# Replacements in a nanobody against bacterial HPr

The surface that the nanobody covered on the bacterial phosphocarrier protein HPr was a largely hydrophobic helical patch, bordered by a short strand and charged side chains. All structures and binding outcomes described here were computed, not measured.

HPr sequence: MIRKKFVINAKYGVHLRPAVRIYEAIKDSRSKVEIKKDDNVVDARSTLGIITLNILPGDTIEIIVNGPDEQEVIERLTNLIEYQRLGEEDDN

Starting nanobody sequence: QVQLVESGGGLVQAGGSLRLSCAASGSSISTYAIGWYRQAPGKQRELVAVINSNGGTNYADSVEGRSTISSDNAKNTVYLQLSSLKPEDTAVYYCNAVPQFPPRGEPIEDYWGQGTQVTVSS

This is the structural model for those sequences.
């Protein structure tokens, strides 16, 4: 099981487009993936659930990955969240 | 606990329009985010439209400009208006409700309807 915290740097936080990108990054994984903000935890395979966390720029989230490919999943999510800013440049 | 029933699906010609309804019972929709998903044969289910409890909306690129999600709190119902329909819009459409402000420390549970079939012929 891997737990990693992220500070969200996308300009508009995690709305529908970033939420879909998170889902697509993990949809074929064999690991359970959860996203936690404050005391609320959602399944990362629930795109609507991710949106309900109301993740804003500057928020800290924790991603919890548990399964056989957990290392690959956390690396993919790290690239998406920290380096690609949830794909924000493609939204322009 | 909320129960969801979708309606308004059917067979429609390309270029036509449909209004899908998601009727809720057991709880008020005012405390949920409501989403419309669709699942085409052999495809994964995808989120197409969202209305938050405060009325804010979001749309997937595939339906933006051709769809409108709205709510009627008095009827406890959420609507998805689809227009300029294309054969690729053919799918089972599902309504999904997620609590917007759940109690702290509890896993968020969501609720699903049974779906309504939309078939768009050329």
């Amino acid at each position: 099981m891997i737990r990693k915290k992220f500070v969200i740097n996308a300009k508009y936080g995690v709305h529908l487009r970033p939420a879909v990108r998170i889902y697509e990054a993990i949809k074929d994984s064999r690991s359970k993936v959860e996203i936690k903000k404050d005391d609320n935890v959602v399944d990362a395979r629930s795109t609507l659930g991710i949106i309900t966390l109301n993740i804003l720029p500057g928020d800290t989230i924790e991603i919890i990955v548990n399964g056989p490919d957990e290392q690959e999943v956390i690396e993919r999510l790290t690239n998406l969240i920290e380096y690609q800013r949830l794909g924000e440049e493609d939204d322009n | 606990q909320v129960q969801l029933v979708e309606s308004g699906g059917g067979l429609v010609q390309a270029g036509g329009s449909l209004r899908l309804s998601c009727a809720a019972s057991g709880s008020s929709i005012s405390t949920y985010a409501i989403g419309w998903y669709r699942q085409a044969p052999g495809k994964q289910r995808e989120l197409v439209a969202v209305i938050n409890s405060n009325g804010g909306t979001n749309y997937a690129d595939s339906v933006e400009g051709r769809s409108t999600i709205s709510s009627d709190n008095a009827k406890n119902t959420v609507y998805l208006q689809l227009s300029s329909l294309k054969p690729e819009d053919t799918a089972v459409y599902y309504c999904n409700a997620v609590p917007q402000f759940p109690p702290r420390g509890e896993p968020i549970e969501d609720y699903w309807g049974q779906g309504t079939q939309v078939t768009v012929s050329s």

Numbering runs sequentially along each chain, without an antibody scheme. At the start, the binder's Y37, V50, N96 and V98 surrounded HPr's helical L48, while its L47 and N58 rested against HPr's L16. The binder's CDR3 loop reached target D39 and V42. Each variant was compared with the working design, the best one up to that point.

## I34F in CDR1

With I34F, predicted affinity stayed about level, and isoleucine was kept. Both side chains only grazed HPr's L48, so the ring added no direct packing. Elsewhere, binder V50 gained contact with target I51 while binder R104 lost its salt bridge to target D39, changes that may have offset each other.

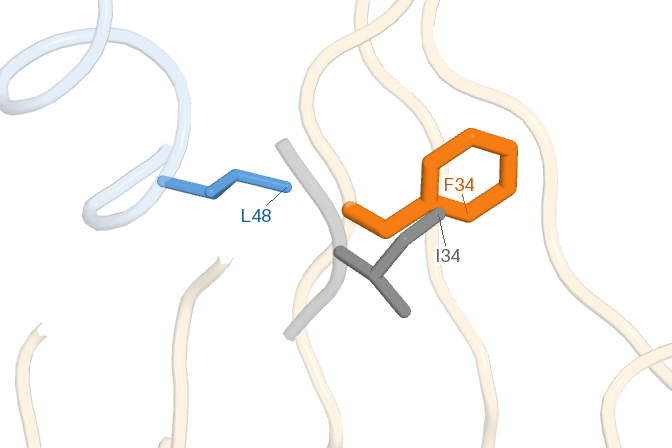
I34F beside HPr's L48, with the old side chain gray, the new one orange and target residues blue. Here and below, any dashes link polar atoms that lie close in one sampled model; the description keeps to bonds found in a majority of the models.

## Y59P in CDR2

Y59P was predicted to weaken binding and was dropped. The tyrosine had only brushed HPr's L16, and the variant could not be placed confidently on the target. Proline restricts the backbone and lacks an amide hydrogen, so it may have distorted the strand carrying the neighboring N58.

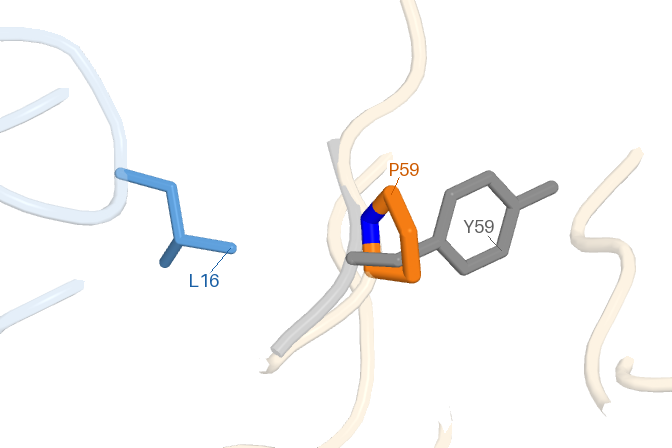
Y59P and HPr's L16.

## I108E in CDR3

The calculation strongly disfavored I108E, so isoleucine stayed. It had packed against V42 on HPr's strand, whereas the glutamate variant had no reliable bound arrangement. Burying a carboxylate against a nonpolar side chain means shedding water with little compensation, a plausible cause of the loss.

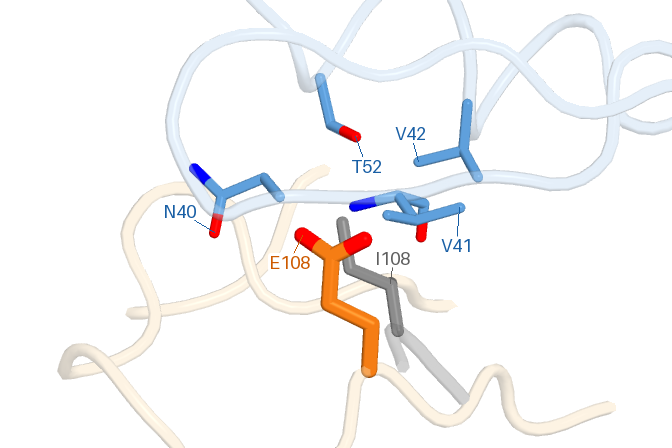
I108E with HPr's N40, V41, V42 and T52.

## Q100H in CDR3

Q100H made predicted affinity much lower and was discarded. Glutamine had made only marginal contact with HPr's T52, and no trustworthy complex emerged with histidine. So faint a contact does not explain so large an effect, although the rigid ring may have suited the loop poorly.

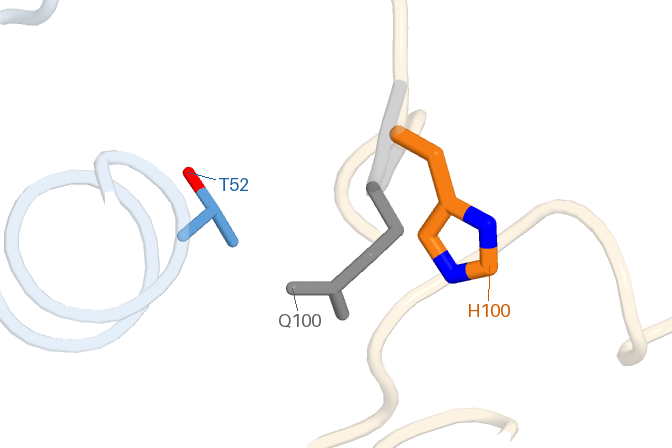
Q100H near HPr's T52, with the variant laid onto the earlier design's pose.

## Y59M in CDR2

Y59M left the modelled interaction essentially unchanged and was not adopted. Methionine skimmed HPr's L16 as tyrosine had, though a backbone hydrogen bond between binder G105 and target D39 disappeared. The aromatic ring thus seemed dispensable, supporting the idea that proline's problem lay in the backbone.

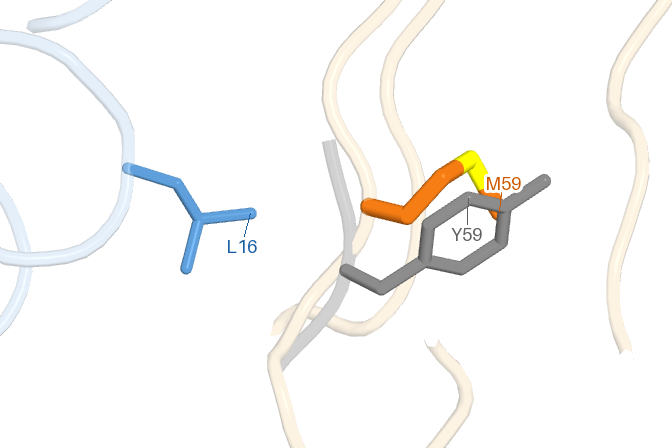
Y59M next to HPr's L16.

## F101P in CDR3

The modelled interaction got stronger with F101P, which entered the working design. Phenylalanine had made no consistent target contact, and proline barely reached HPr's N40. The clearer change was next door, where binder Q100 and P102 now packed against target T52. Proline probably helped indirectly, by holding the loop in a shape that presented its neighbors to the helix.

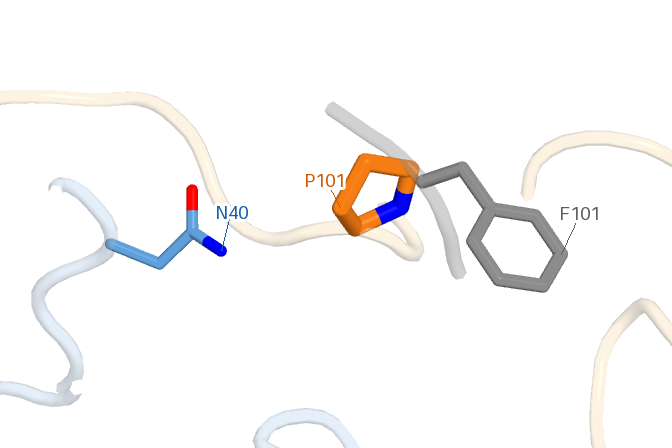
F101P and HPr's N40.

## N58Q in CDR2

N58Q was predicted to strengthen binding and was carried forward alongside P101. Asparagine had packed against HPr's L16; glutamine kept that contact and added a hydrogen bond to the same residue's backbone. Its extra methylene presumably brought the amide within reach, which may have contributed to the gain in this background.

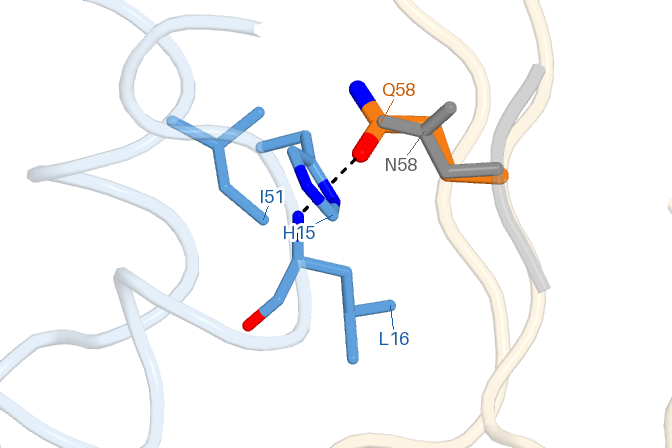
N58Q among HPr's H15, L16 and I51.

## P99R in CDR3

Predicted affinity hardly moved with P99R, and proline remained. It had lightly touched HPr's T52, while arginine found no lasting partner on the target. The long, charged side chain may simply have stayed in solvent.

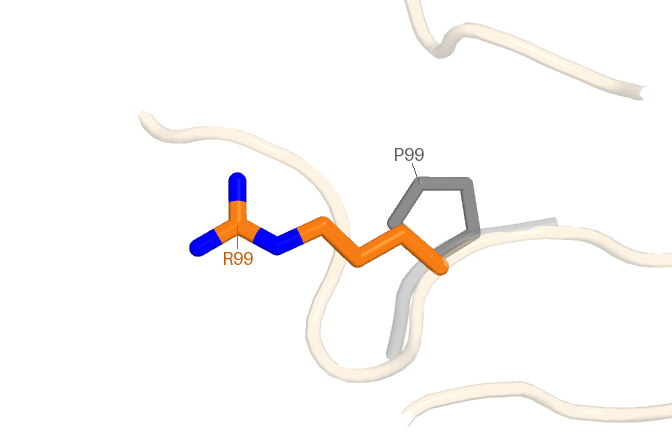
P99R, with no target residue close enough to be drawn.

## G35N in CDR1

G35N was heavily disfavored by the calculation and was left out. Glycine had sat just within reach of HPr's L48, and the asparagine variant yielded no dependable pose. Having no side chain, glycine probably left room for that leucine, space that a polar amide would crowd.

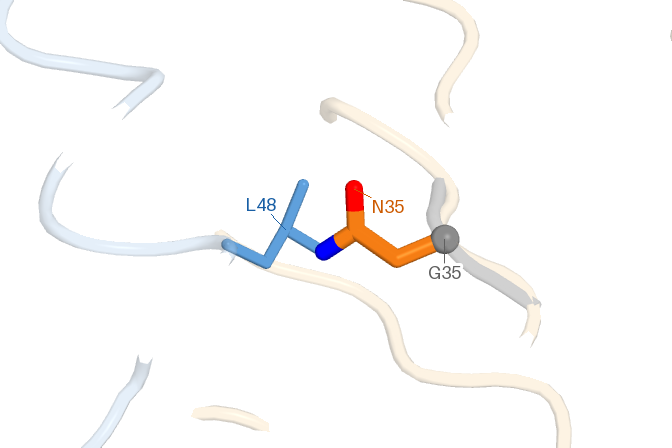
G35N beside HPr's L48, with the variant laid onto the earlier design's pose.

## I108F in CDR3

I108F raised predicted affinity and joined P101 and Q58 in the working design. By this stage, the isoleucine only grazed HPr's V41. Phenylalanine packed against target V42, D43, S46 and G49, spanning from strand to helix. A broad, flat ring likely suited this spot because it could reach across the gap and lie close to the helix at glycine.

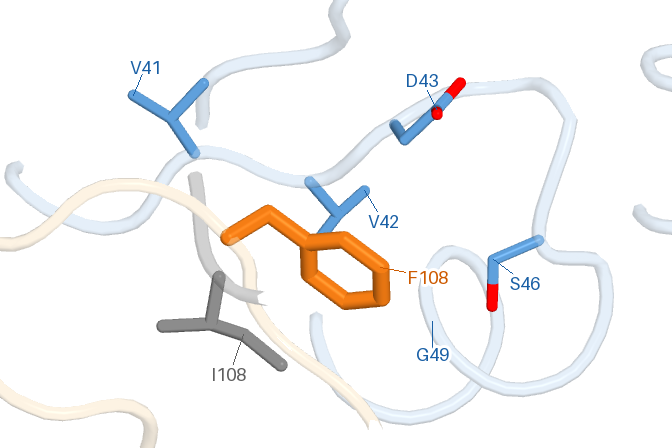
I108F with HPr's V41, V42, D43, S46 and G49.

## Q58N in CDR2

The reversion Q58N made little difference to predicted binding, and glutamine was retained. Asparagine still packed on HPr's L16 but lost the hydrogen bond to its backbone. With F108 present, that bond apparently mattered little, a reminder that a replacement's value can depend on the surrounding sequence.

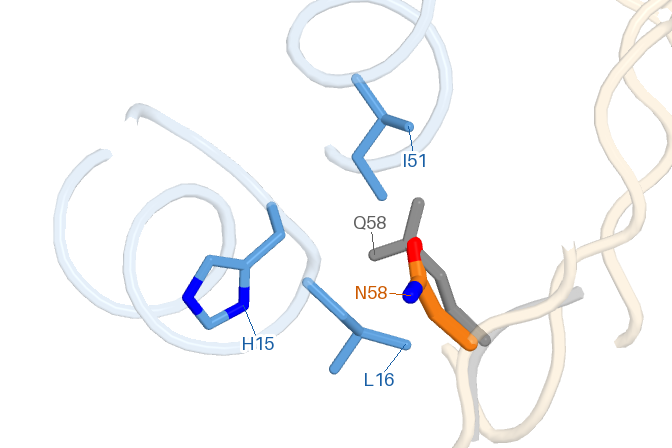
Q58N near HPr's H15, L16 and I51.

## F108V in CDR3

With F108V the modelled interaction got weaker, so phenylalanine stayed. The ring's packing against HPr's V42, D43, S46 and G49 vanished, and valine made no persistent contact. Binder P107 picked up target V42, evidently without making up the difference. Hydrophobicity alone seemed insufficient here; the side chain also needed reach.

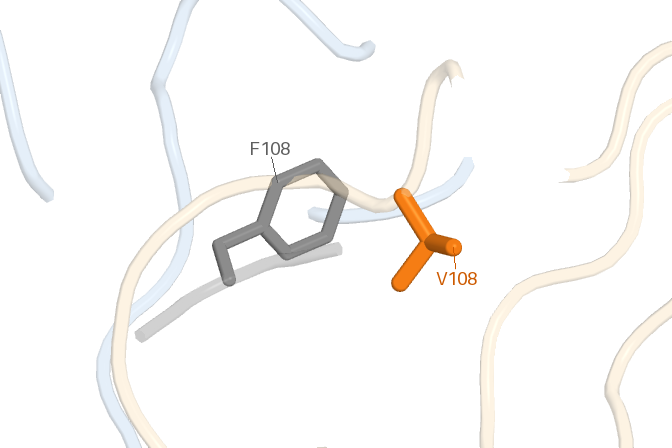
F108V, with the old binder laid onto the new pose and no target residue close enough to be drawn.

## N96M in CDR3

Predicted affinity fell sharply with N96M, which was set aside. Methionine packed against HPr's L48 just as asparagine had. However, binder Q44 lost contact with target K27 and binder F108 with target G49, while binder P107 gained target V42. These scattered changes suggest that the longer side chain nudged the partners out of their close fit.

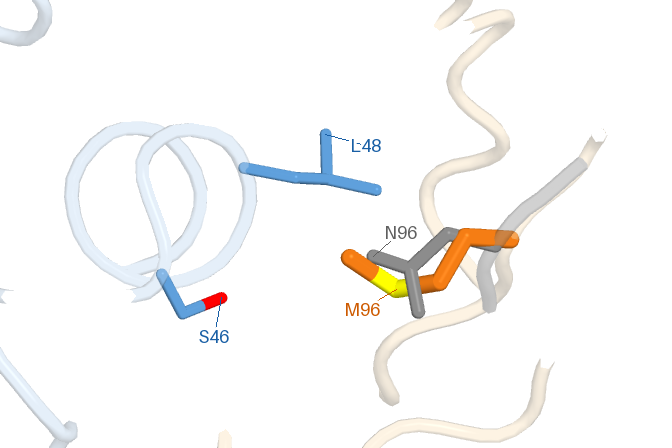
N96M with HPr's S46 and L48.

## Q58G in CDR2

Q58G was roughly neutral in the calculation and did not displace glutamine. Glycine gave up both the packing and the backbone hydrogen bond at HPr's L16, leaving only a faint touch. Binder E64 meanwhile formed a salt bridge with target R17. That may have compensated, or position 58 may have contributed little in this background.

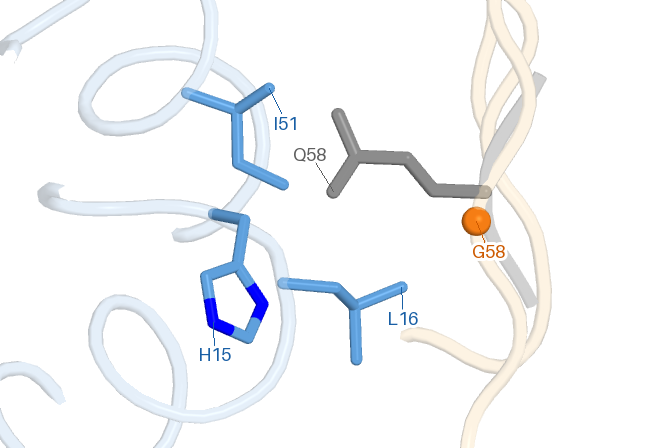
Q58G alongside HPr's H15, L16 and I51.

## N96S in CDR3

For N96S, predicted binding was much the same, and asparagine was kept. The smaller serine scarcely touched HPr's L48, and binder F108 lost its packing on target V42 and G49. In exchange, binder P107 met target V42 and binder D110 hydrogen-bonded to target S46. Shrinking this residue seemed easier to accommodate than lengthening it.

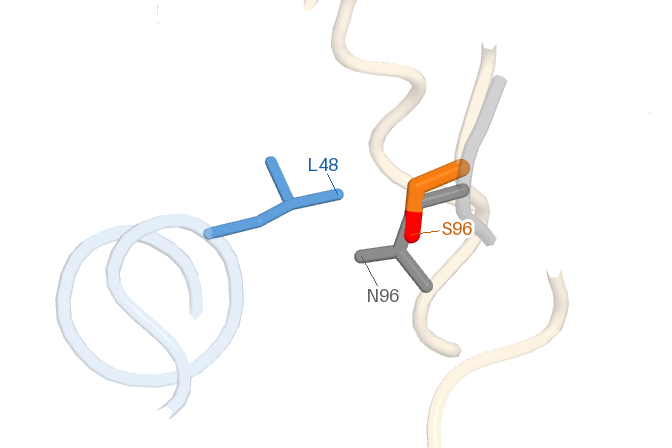
N96S and HPr's L48.

## N96F in CDR3

N96F was predicted to weaken binding greatly and was not kept. Where asparagine had fitted against HPr's L48, phenylalanine left the complex without a credible pose. Together with methionine and serine, this pointed to a size limit: a large hydrophobic side chain probably competed for the space the target's leucine needed.

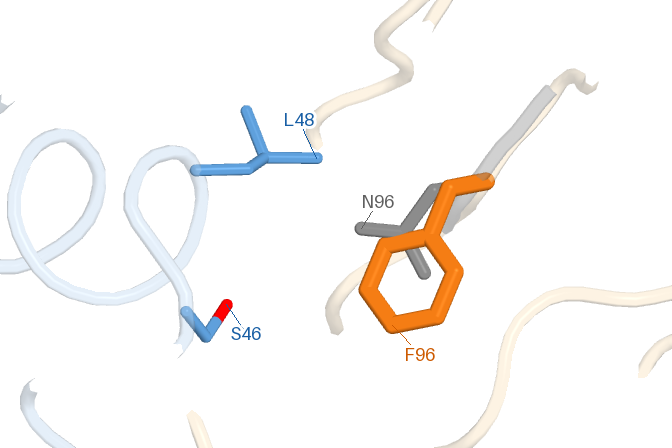
N96F near HPr's S46 and L48, with the variant laid onto the earlier design's pose.

## The resulting design

The best design overall carried N58Q, F101P and I108F. Its predicted affinity was much higher than that of the starting nanobody, and its interface was modelled with confidence.

Final sequence: QVQLVESGGGLVQAGGSLRLSCAASGSSISTYAIGWYRQAPGKQRELVAVINSNGGTQYADSVEGRSTISSDNAKNTVYLQLSSLKPEDTAVYYCNAVPQPPPRGEPFEDYWGQGTQVTVSS

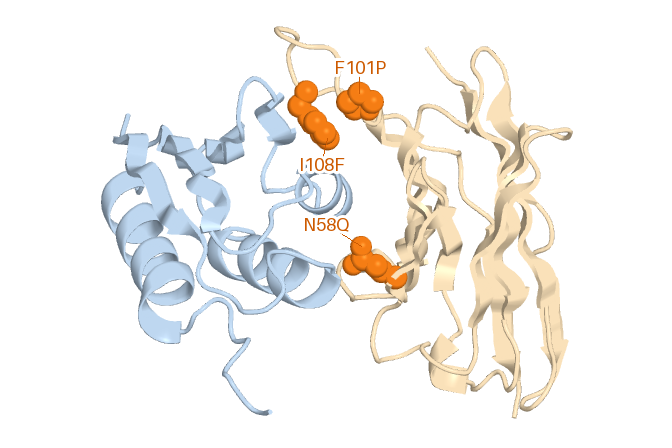
The whole final complex, with HPr pale blue, the binder pale orange and side chains that differ from the start as orange spheres.

## What HPr wants from a binder

The predictions favor a snug pocket for HPr's L48, formed by binder A33, Y37, V50, N96 and V98, with Y37 also hydrogen-bonding to the leucine's backbone. They favor keeping this pocket open, with glycine at binder position 35 and a small residue, asparagine or serine, at 96.

Beside the pocket, the calculations favor a large aromatic side chain at binder position 108, covering target V42, D43, S46 and G49. Proline at 101 appears to help by shaping CDR3, where Q100 lay against target T52.

Around the rim, binder L47 and Q58 covered target L16, although position 58 proved tolerant in the later background. Binder D61 and R104 formed salt bridges with target R17 and D39, respectively, and binder Q44 hydrogen-bonded to target K27; none of these three binder residues was replaced directly.

The predictions argue against added bulk at binder positions 35 and 96, glutamate or valine at 108, histidine at 100 and proline at 59.